Client: The site on my target, a rhodanese domain-containing protein from Candidatus Cloacimonadota, features a tryptophan on a loop, with charged and polar residues nearby.

The target sequence is: MDREGIINNFTPNEINDYIQTNHNIKDYMIIDLRSPANCRKNRLSNALNINYNDENFEIELEKLDKNRVYLIYCSWDAKSDIASEMMADLGFAKIIRMIGGISAWHKDDFLLEHDE

The starting minibinder, of 93 residues, is: PKKIYRLFISEEAIEKNPGITEKEIEEAFSFLDEKSVREFMKGMDEIEQSDMEEDDKFYQSMQEDFSSAKSAEQIKAVVRKYFKKLGIELPDQ

Folding the sequences together gives this model.
Amino acid sequence: MDREGIINNFTPNEINDYIQTNHNIKDYMIIDLRSPANCRKNRLSNALNINYNDENFEIELEKLDKNRVYLIYCSWDAKSDIASEMMADLGFAKIIRMIGGISAWHKDDFLLEHDE
Amino acid sequence: PKKIYRLFISEEAIEKNPGITEKEIEEAFSFLDEKSVREFMKGMDEIEQSDMEEDDKFYQSMQEDFSSAKSAEQIKAVVRKYFKKLGIELPDQ
Repeated sequence: MDREGIINNFTPNEINDYIQTNHNIKDYMIIDLRSPANCRKNRLSNALNINYNDENFEIELEKLDKNRVYLIYCSWDAKSDIASEMMADLGFAKIIRMIGGISAWHKDDFLLEHDE
Repeated sequence: PKKIYRLFISEEAIEKNPGITEKEIEEAFSFLDEKSVREFMKGMDEIEQSDMEEDDKFYQSMQEDFSSAKSAEQIKAVVRKYFKKLGIELPDQ
């Protein structure tokens, strides 16, 4: 928790509660940091995919509106932990990171969207 | 990203291995370039796409091996082991 108030680590339950409480989807953006193929297979509803493993990852982050709230996740924790620190360094105002990633979300039986 | 070892080794695995320093871990990863790291992450993504449980087992096995490594040389050997499992060639050793 190096950047108090900017980076907030939420459990899947806390993420779900946040989504349910904030009815206007324009109040935050959900970012899936995984590969496009994984994101197509399953994802949190309304997630935008920005592939952490893309060599242009930081450049893609720079294009985002830094004053918005971002909910970010990856498969587990490593990529989102690093990405949250990078986003804070880039001047993002508020980042919410899901502890345990989509794997924990899935284990808790929360809703997943997928392409058919 | 500066501390690339964080993509491979969990904080839990580091905590379980108090006999190795962060400097030794960083030294063990110094031979990897950005391209190799991206190839490894791509390989992990492919495992997850195929089977999320196998992805978890791959990752946990790697963490167990890192927690047992007692030197920079042994950490480097673990890195090479898992790159090999993904079929990724690294510079000669």

Consultant: All structures and outcomes here are computed, with nothing measured in a lab. Each design is compared with the baseline, the best one so far.

Client: In binder helix 1, Leu7 packs against target Tyr52 and Ile82. In helix 4, Glu48 forms a salt bridge with target Arg34, hydrogen-bonds to Ser75 and touches Asn38. How does L7M with E48F compare?

Consultant: It is predicted to bind far worse, with no reliable docking. Phenylalanine can replace neither polar bond, though either change could be responsible.

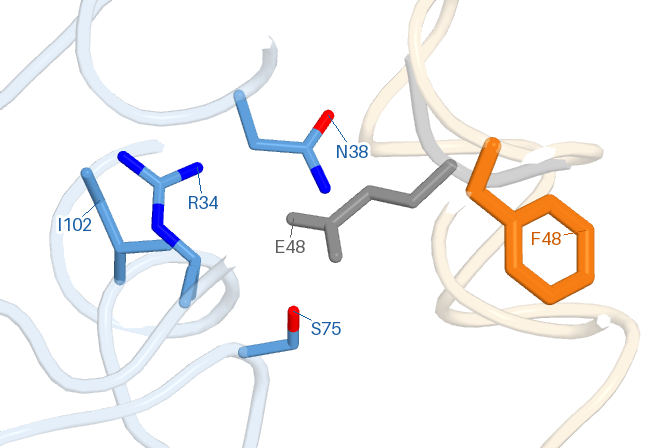
E48F beside target Arg34, Asn38 and Ser75, with the old side chain gray, the new one orange and target residues blue. The close-ups each come from a single predicted structure, whose polar contacts are dashed; some don't hold up in repeat predictions, and the text doesn't count them.

Client: In helix 4, binder Arg38 lies against target Asn53 and Glu55, with a backbone hydrogen bond to Asn53. Binder Gln49 touches target Ala37 and makes backbone hydrogen bonds to Asn38 and Lys41. Is R38E with Q49K a worse binder?

Consultant: Yes, it is predicted to be worse, and its placement is uncertain. Each change brings like charges together, near target Glu55 and Lys41 respectively, so repulsion is plausible.

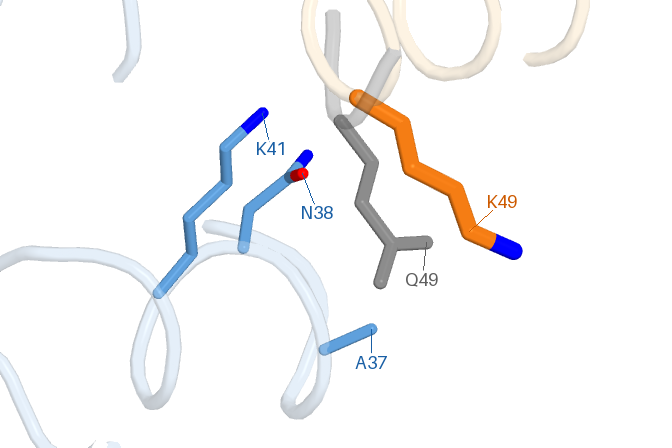
Q49K beside target Ala37, Asn38 and Lys41.

Client: Binder Arg6, in helix 1, forms salt bridges with target Asp81 and Glu85 and touches Ile82. Binder Asp56, in helix 5, rests on target Trp76. Should R6E with D56N bind more strongly?

Consultant: No, it is expected to bind far more weakly, and no dependable complex emerges. A glutamate facing two acids is the likelier problem, but the changes aren't separated.

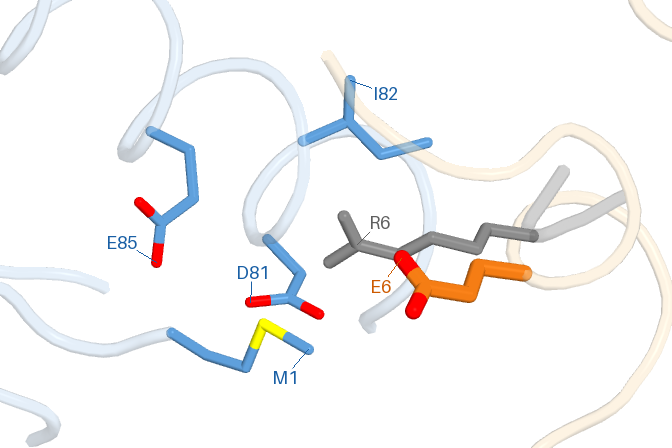
R6E near target Asp81, Ile82 and Glu85.

Client: Does R38M alone, replacing the binder arginine against target Asn53 and Glu55, bind less or more avidly?

Consultant: About equally, as modelled. Met38 makes no lasting contact, and binder Met41 and Asp45 lose their packing on target Asn53 and Ser35, respectively. New hydrogen bonds, from binder Asp45 to target Asn53 and binder Glu48 to target Asn38, may compensate. The baseline stays.

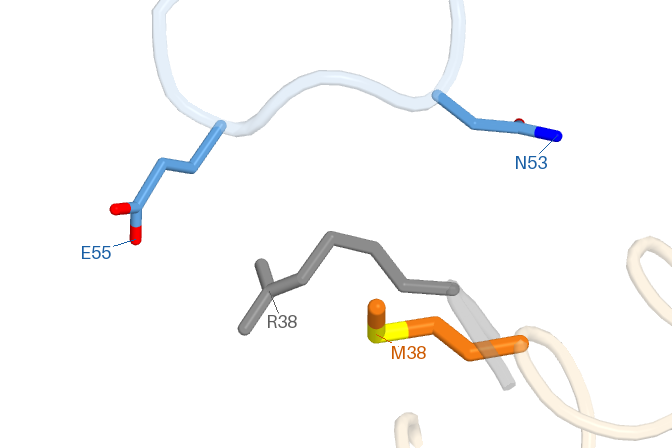
R38M near target Asn53 and Glu55.

Client: R6M with L7K changes the binder arginine paired with target Asp81 and Glu85, and the leucine on Tyr52 and Ile82. Is the hold reduced?

Consultant: Yes, the predicted hold is greatly reduced, with no trustworthy arrangement. Methionine cannot form salt bridges, and lysine brings charge to a hydrophobic patch. Either could be costly.

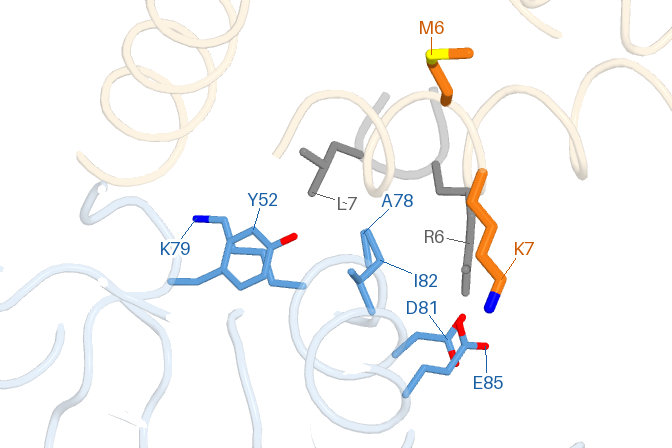
L7K and R6M laid onto the earlier pose, near target Tyr52, Asp81, Ile82 and Glu85.

Client: How does R38G with D56P compare, replacing the binder residues against target Asn53 and Trp76?

Consultant: It is computed to bind far worse, and its docking is unresolved. Glycine and proline both tend to destabilize helices, so the binder's own shape may suffer.

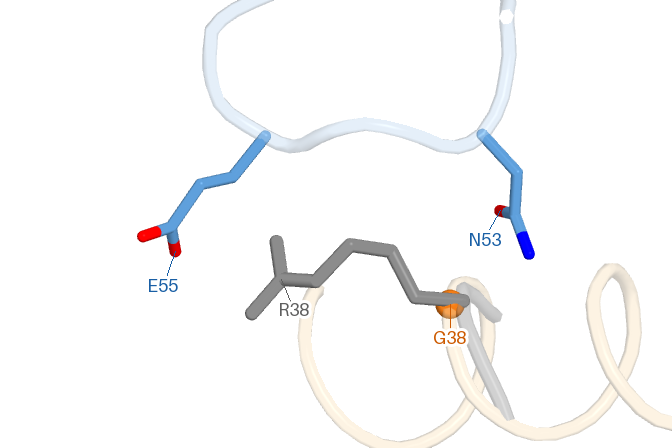
R38G laid onto the earlier pose, near target Asn53 and Glu55.

Client: R38T again replaces the binder arginine at target Asn53, while S50P replaces a helix 4 serine that only grazes target Lys41. Is this a worse binder?

Consultant: Yes, far worse in prediction, with no settled position. Since methionine is tolerated at binder position 38, I suspect proline distorts the helix, although threonine may contribute.

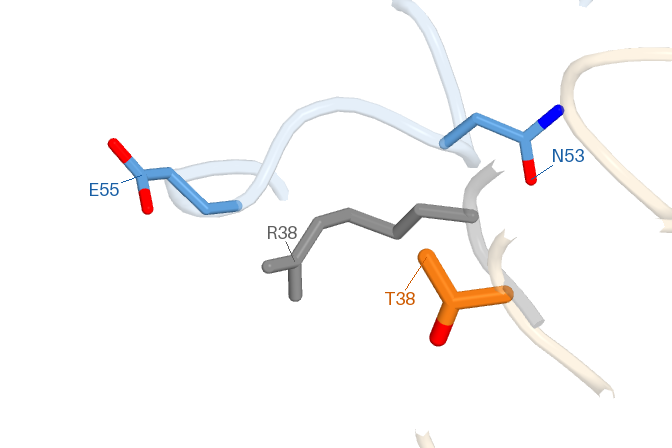
R38T near target Asn53 and Glu55.

Client: Is E48L, replacing only the binder glutamate bonded to target Arg34 and Ser75, predicted to bind more strongly?

Consultant: No, more weakly, and the complex becomes uncertain. Leucine has similar bulk but no charge or hydrogen-bonding group, which suggests the polar bonds matter.

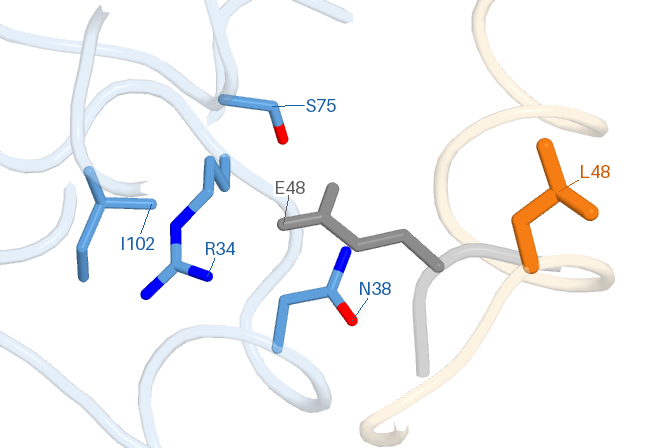
E48L beside target Arg34, Asn38 and Ser75.

Client: Now E48L comes with L7F, enlarging the binder residue on target Tyr52 and Ile82. Less or more avid?

Consultant: Far less avid, as modelled, and not reliably placed. The drop exceeds that of E48L alone, hinting that the ring fits poorly, at least in this combination.

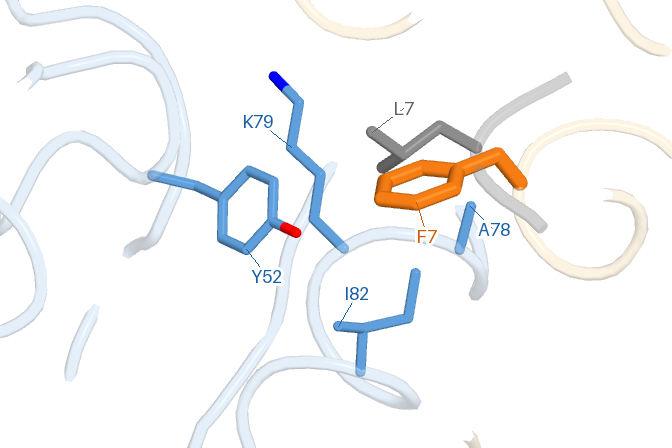
L7F near target Tyr52, Ala78, Lys79 and Ile82.

Client: Binder Asp45, in helix 4, forms a salt bridge with target Lys79, touches Ser35 and makes a backbone hydrogen bond to Asn38. Does D45S reduce the hold?

Consultant: Yes, the expected hold falls sharply, leaving no credible docking. Serine is shorter and neutral, so it probably cannot replace the acid's attraction to the lysine.

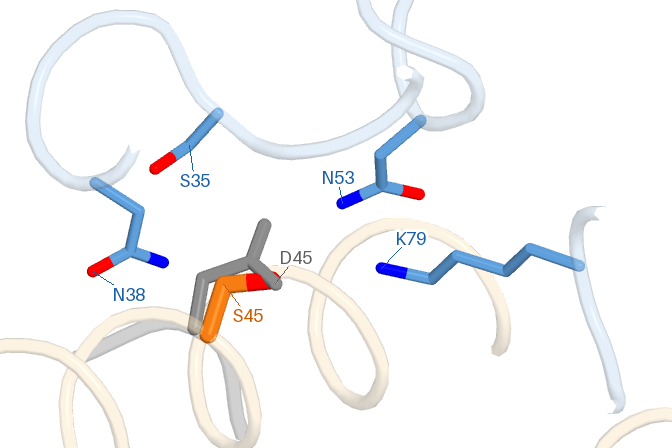
D45S laid onto the earlier pose, near target Ser35, Asn38, Asn53 and Lys79.

Client: Binder Val37, in helix 4, just brushes target Asn53. How does V37L compare?

Consultant: It is predicted to bind comparably. Leucine finds no consistent contact, so this position seems peripheral, and the baseline stays.

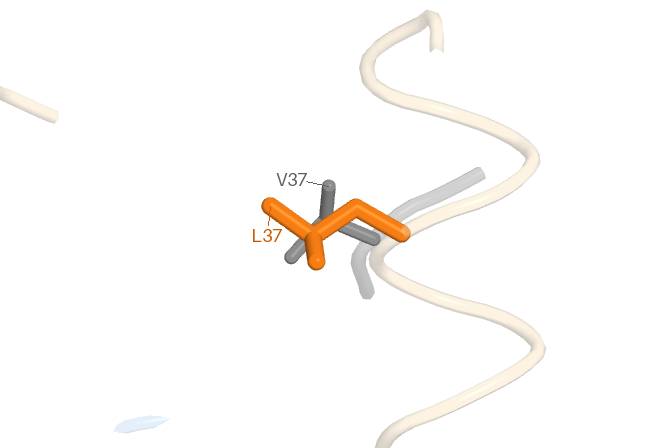
V37L, with no target residue close enough to draw.

Client: Is the binder worse after D56L, replacing its aspartate on target Trp76?

Consultant: No, predicted binding is about the same. Leucine also packs on the ring, so charge here appears dispensable in this baseline. The change isn't kept.

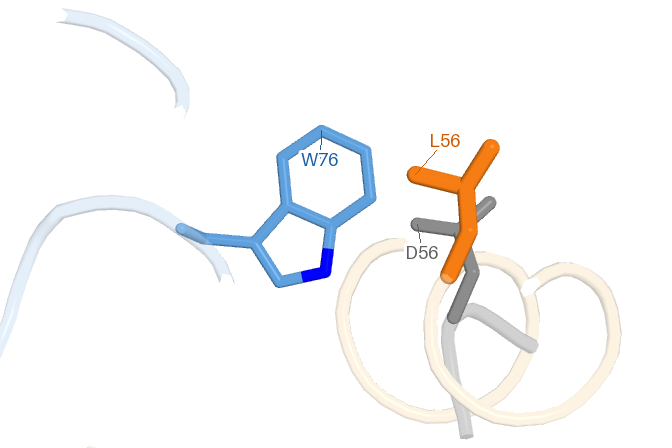
D56L beside target Trp76.

Client: Should D45N, replacing the binder acid paired with target Lys79, bind more strongly?

Consultant: No, it is computed to bind far more weakly, without a convincing complex. Asparagine keeps roughly the same size, so together with serine it points to the negative charge as what counts.

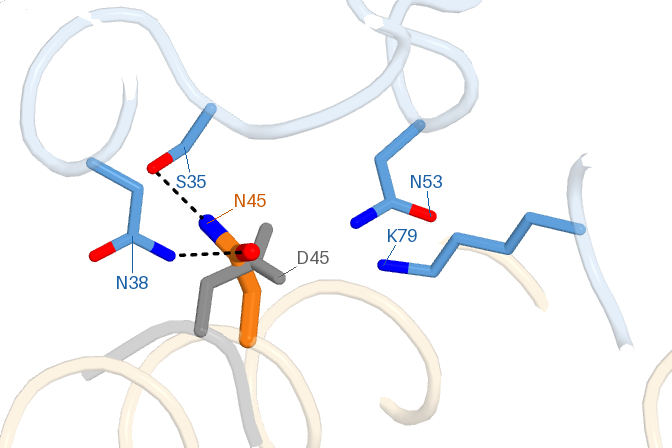
D45N near target Ser35, Asn38, Asn53 and Lys79.

Client: Q49F replaces the binder glutamine that touches target Ala37 and has backbone bonds to Asn38 and Lys41. Less or more avid?

Consultant: More avid, by prediction, so it becomes the baseline. Phe49 keeps both backbone bonds and packs against all three residues, and that broader coverage probably explains the gain. Binder Glu11 also now sits near the like-charged target Asp81.

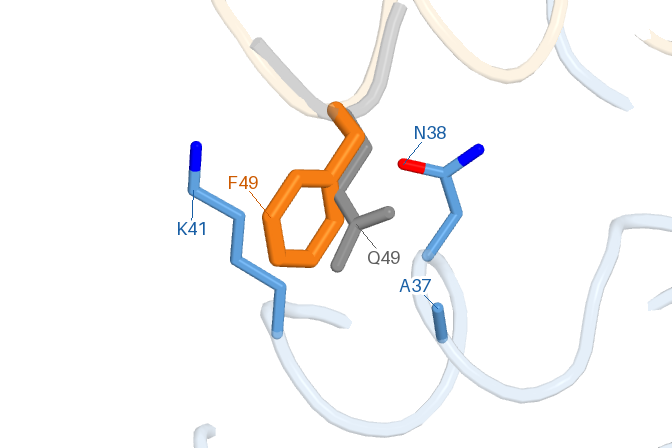
Q49F beside target Ala37, Asn38 and Lys41.

Client: On that baseline, does E48D, shortening the binder acid bonded to target Arg34 and Ser75, reduce the hold?

Consultant: Yes, the modelled hold is much weaker, and the placement is doubtful. The charge remains, but one carbon less may leave it short of its partners.

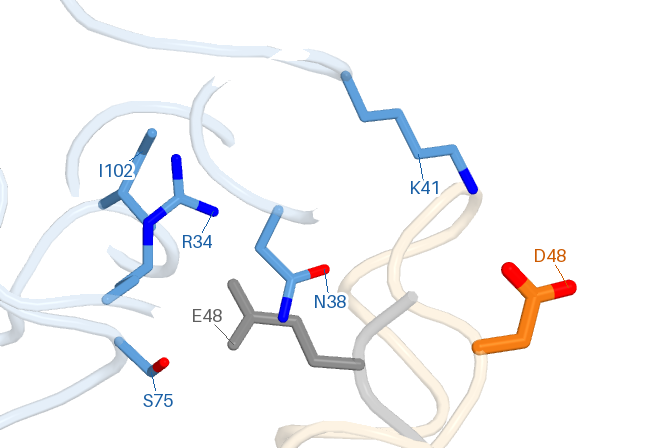
E48D laid onto the earlier pose, near target Arg34, Asn38 and Ser75.

Client: How does E48L compare with Phe49 present, again replacing the binder's partner for target Arg34 and Ser75?

Consultant: It is predicted to bind far worse, with no dependable docking. The extra packing next door apparently cannot make up for those polar bonds.

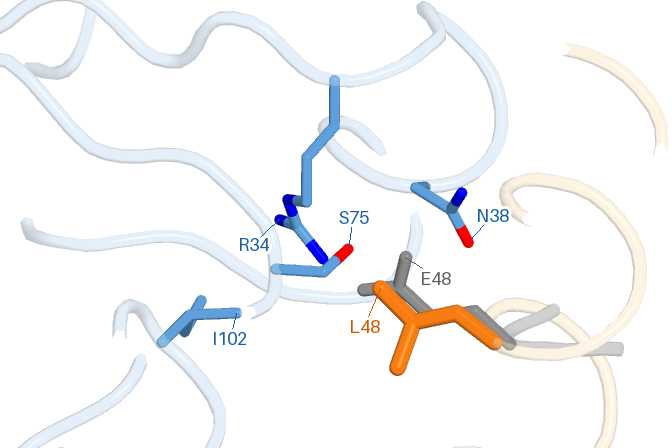
E48L beside target Arg34, Asn38, Ser75 and Ile102.

Client: Binder Asp55, in helix 5, makes only glancing contact with target Trp76. Is D55A a worse binder?

Consultant: No, it is predicted to be far better, and joins Q49F in the baseline. Ala55 packs on Trp76, as does binder Met44 now, and binder Asp56 gains a hydrogen bond to target Ser103, although binder Met41 loses contact with target Tyr52. A small nonpolar side chain probably lets the ring nestle closer than a water-loving acid does.

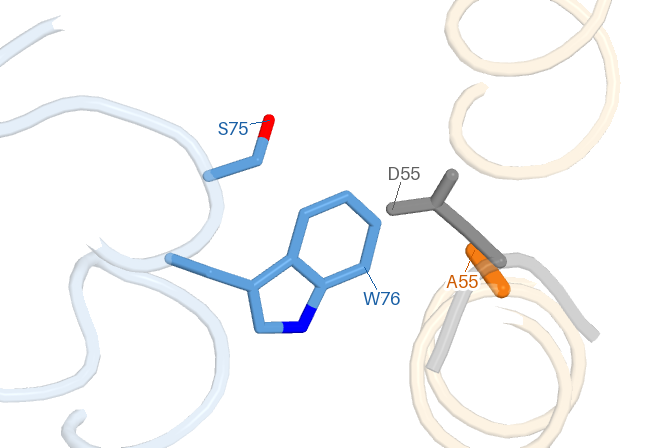
D55A beside target Ser75 and Trp76.

Client: Binder Glu11, in helix 2, sits near the target acids Asp81 and Glu85, and binder Met44, in helix 4, packs on target Trp76. Should E11K with M44V bind more strongly?

Consultant: Yes, it is expected to bind more strongly, and both changes are kept. Lys11 forms a salt bridge with target Asp81, while Val44 still packs on Trp76. Turning repulsion into attraction is a plausible reason, but neither change is assessed alone.

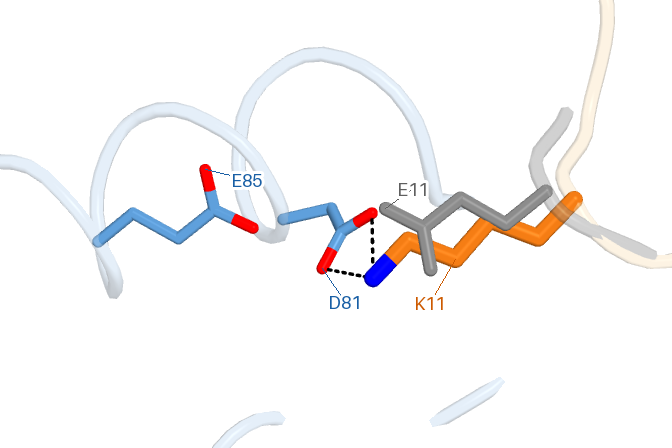
E11K beside target Asp81 and Glu85.

Client: Which design is best overall?

Consultant: That one, carrying E11K, M44V, Q49F and D55A. It is predicted to bind far better than the start, with a confidently modelled interface.

Its sequence is: PKKIYRLFISKEAIEKNPGITEKEIEEAFSFLDEKSVREFMKGVDEIEFSDMEEADKFYQSMQEDFSSAKSAEQIKAVVRKYFKKLGIELPDQ

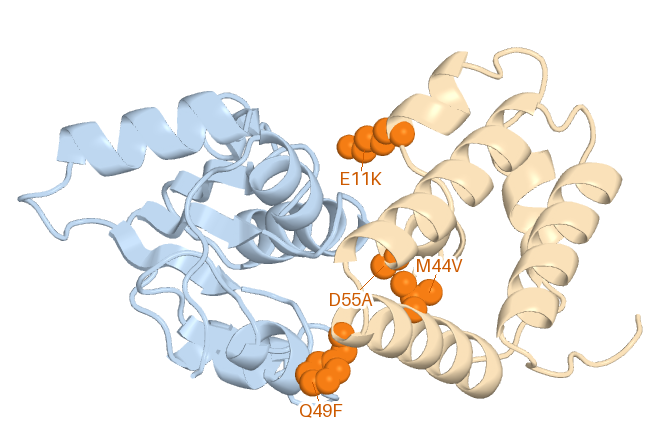
The final complex, with the target pale blue, the binder pale orange and side chains that differ from the start as orange spheres.

Client: What does this target want from a binder?

Consultant: The predictions favor uncharged packing around target Trp76, supplied by binder Val44, Tyr59 and a small Ala55. Nearby, binder Met52 packs on target Ile102 and His106, and binder Asp56 bonds to target Trp76, Ser103 and Lys107. They also favor an aromatic ring at binder position 49, across target Ala37, Asn38 and Lys41.

Two binder acids appear essential. Glu48 seems to need both its charge and its length to engage target Arg34 and Ser75. Asp45 tolerates neither neutral replacement, although its starting salt bridge to target Lys79 is not seen in the final model.

With less certainty, since the evidence comes from paired changes, the predictions favor binder Arg6 and Lys11 facing target Glu85 and Asp81, and binder Leu7 on target Tyr52 and Ile82. Binder positions 37 and 38 each tolerate a nonpolar replacement. The things to avoid are neutralizing Asp45 or Glu48, shortening Glu48, crowding target Trp76 with an acid at binder position 55 and, probably, setting like charges face to face or putting proline into the contacting helices.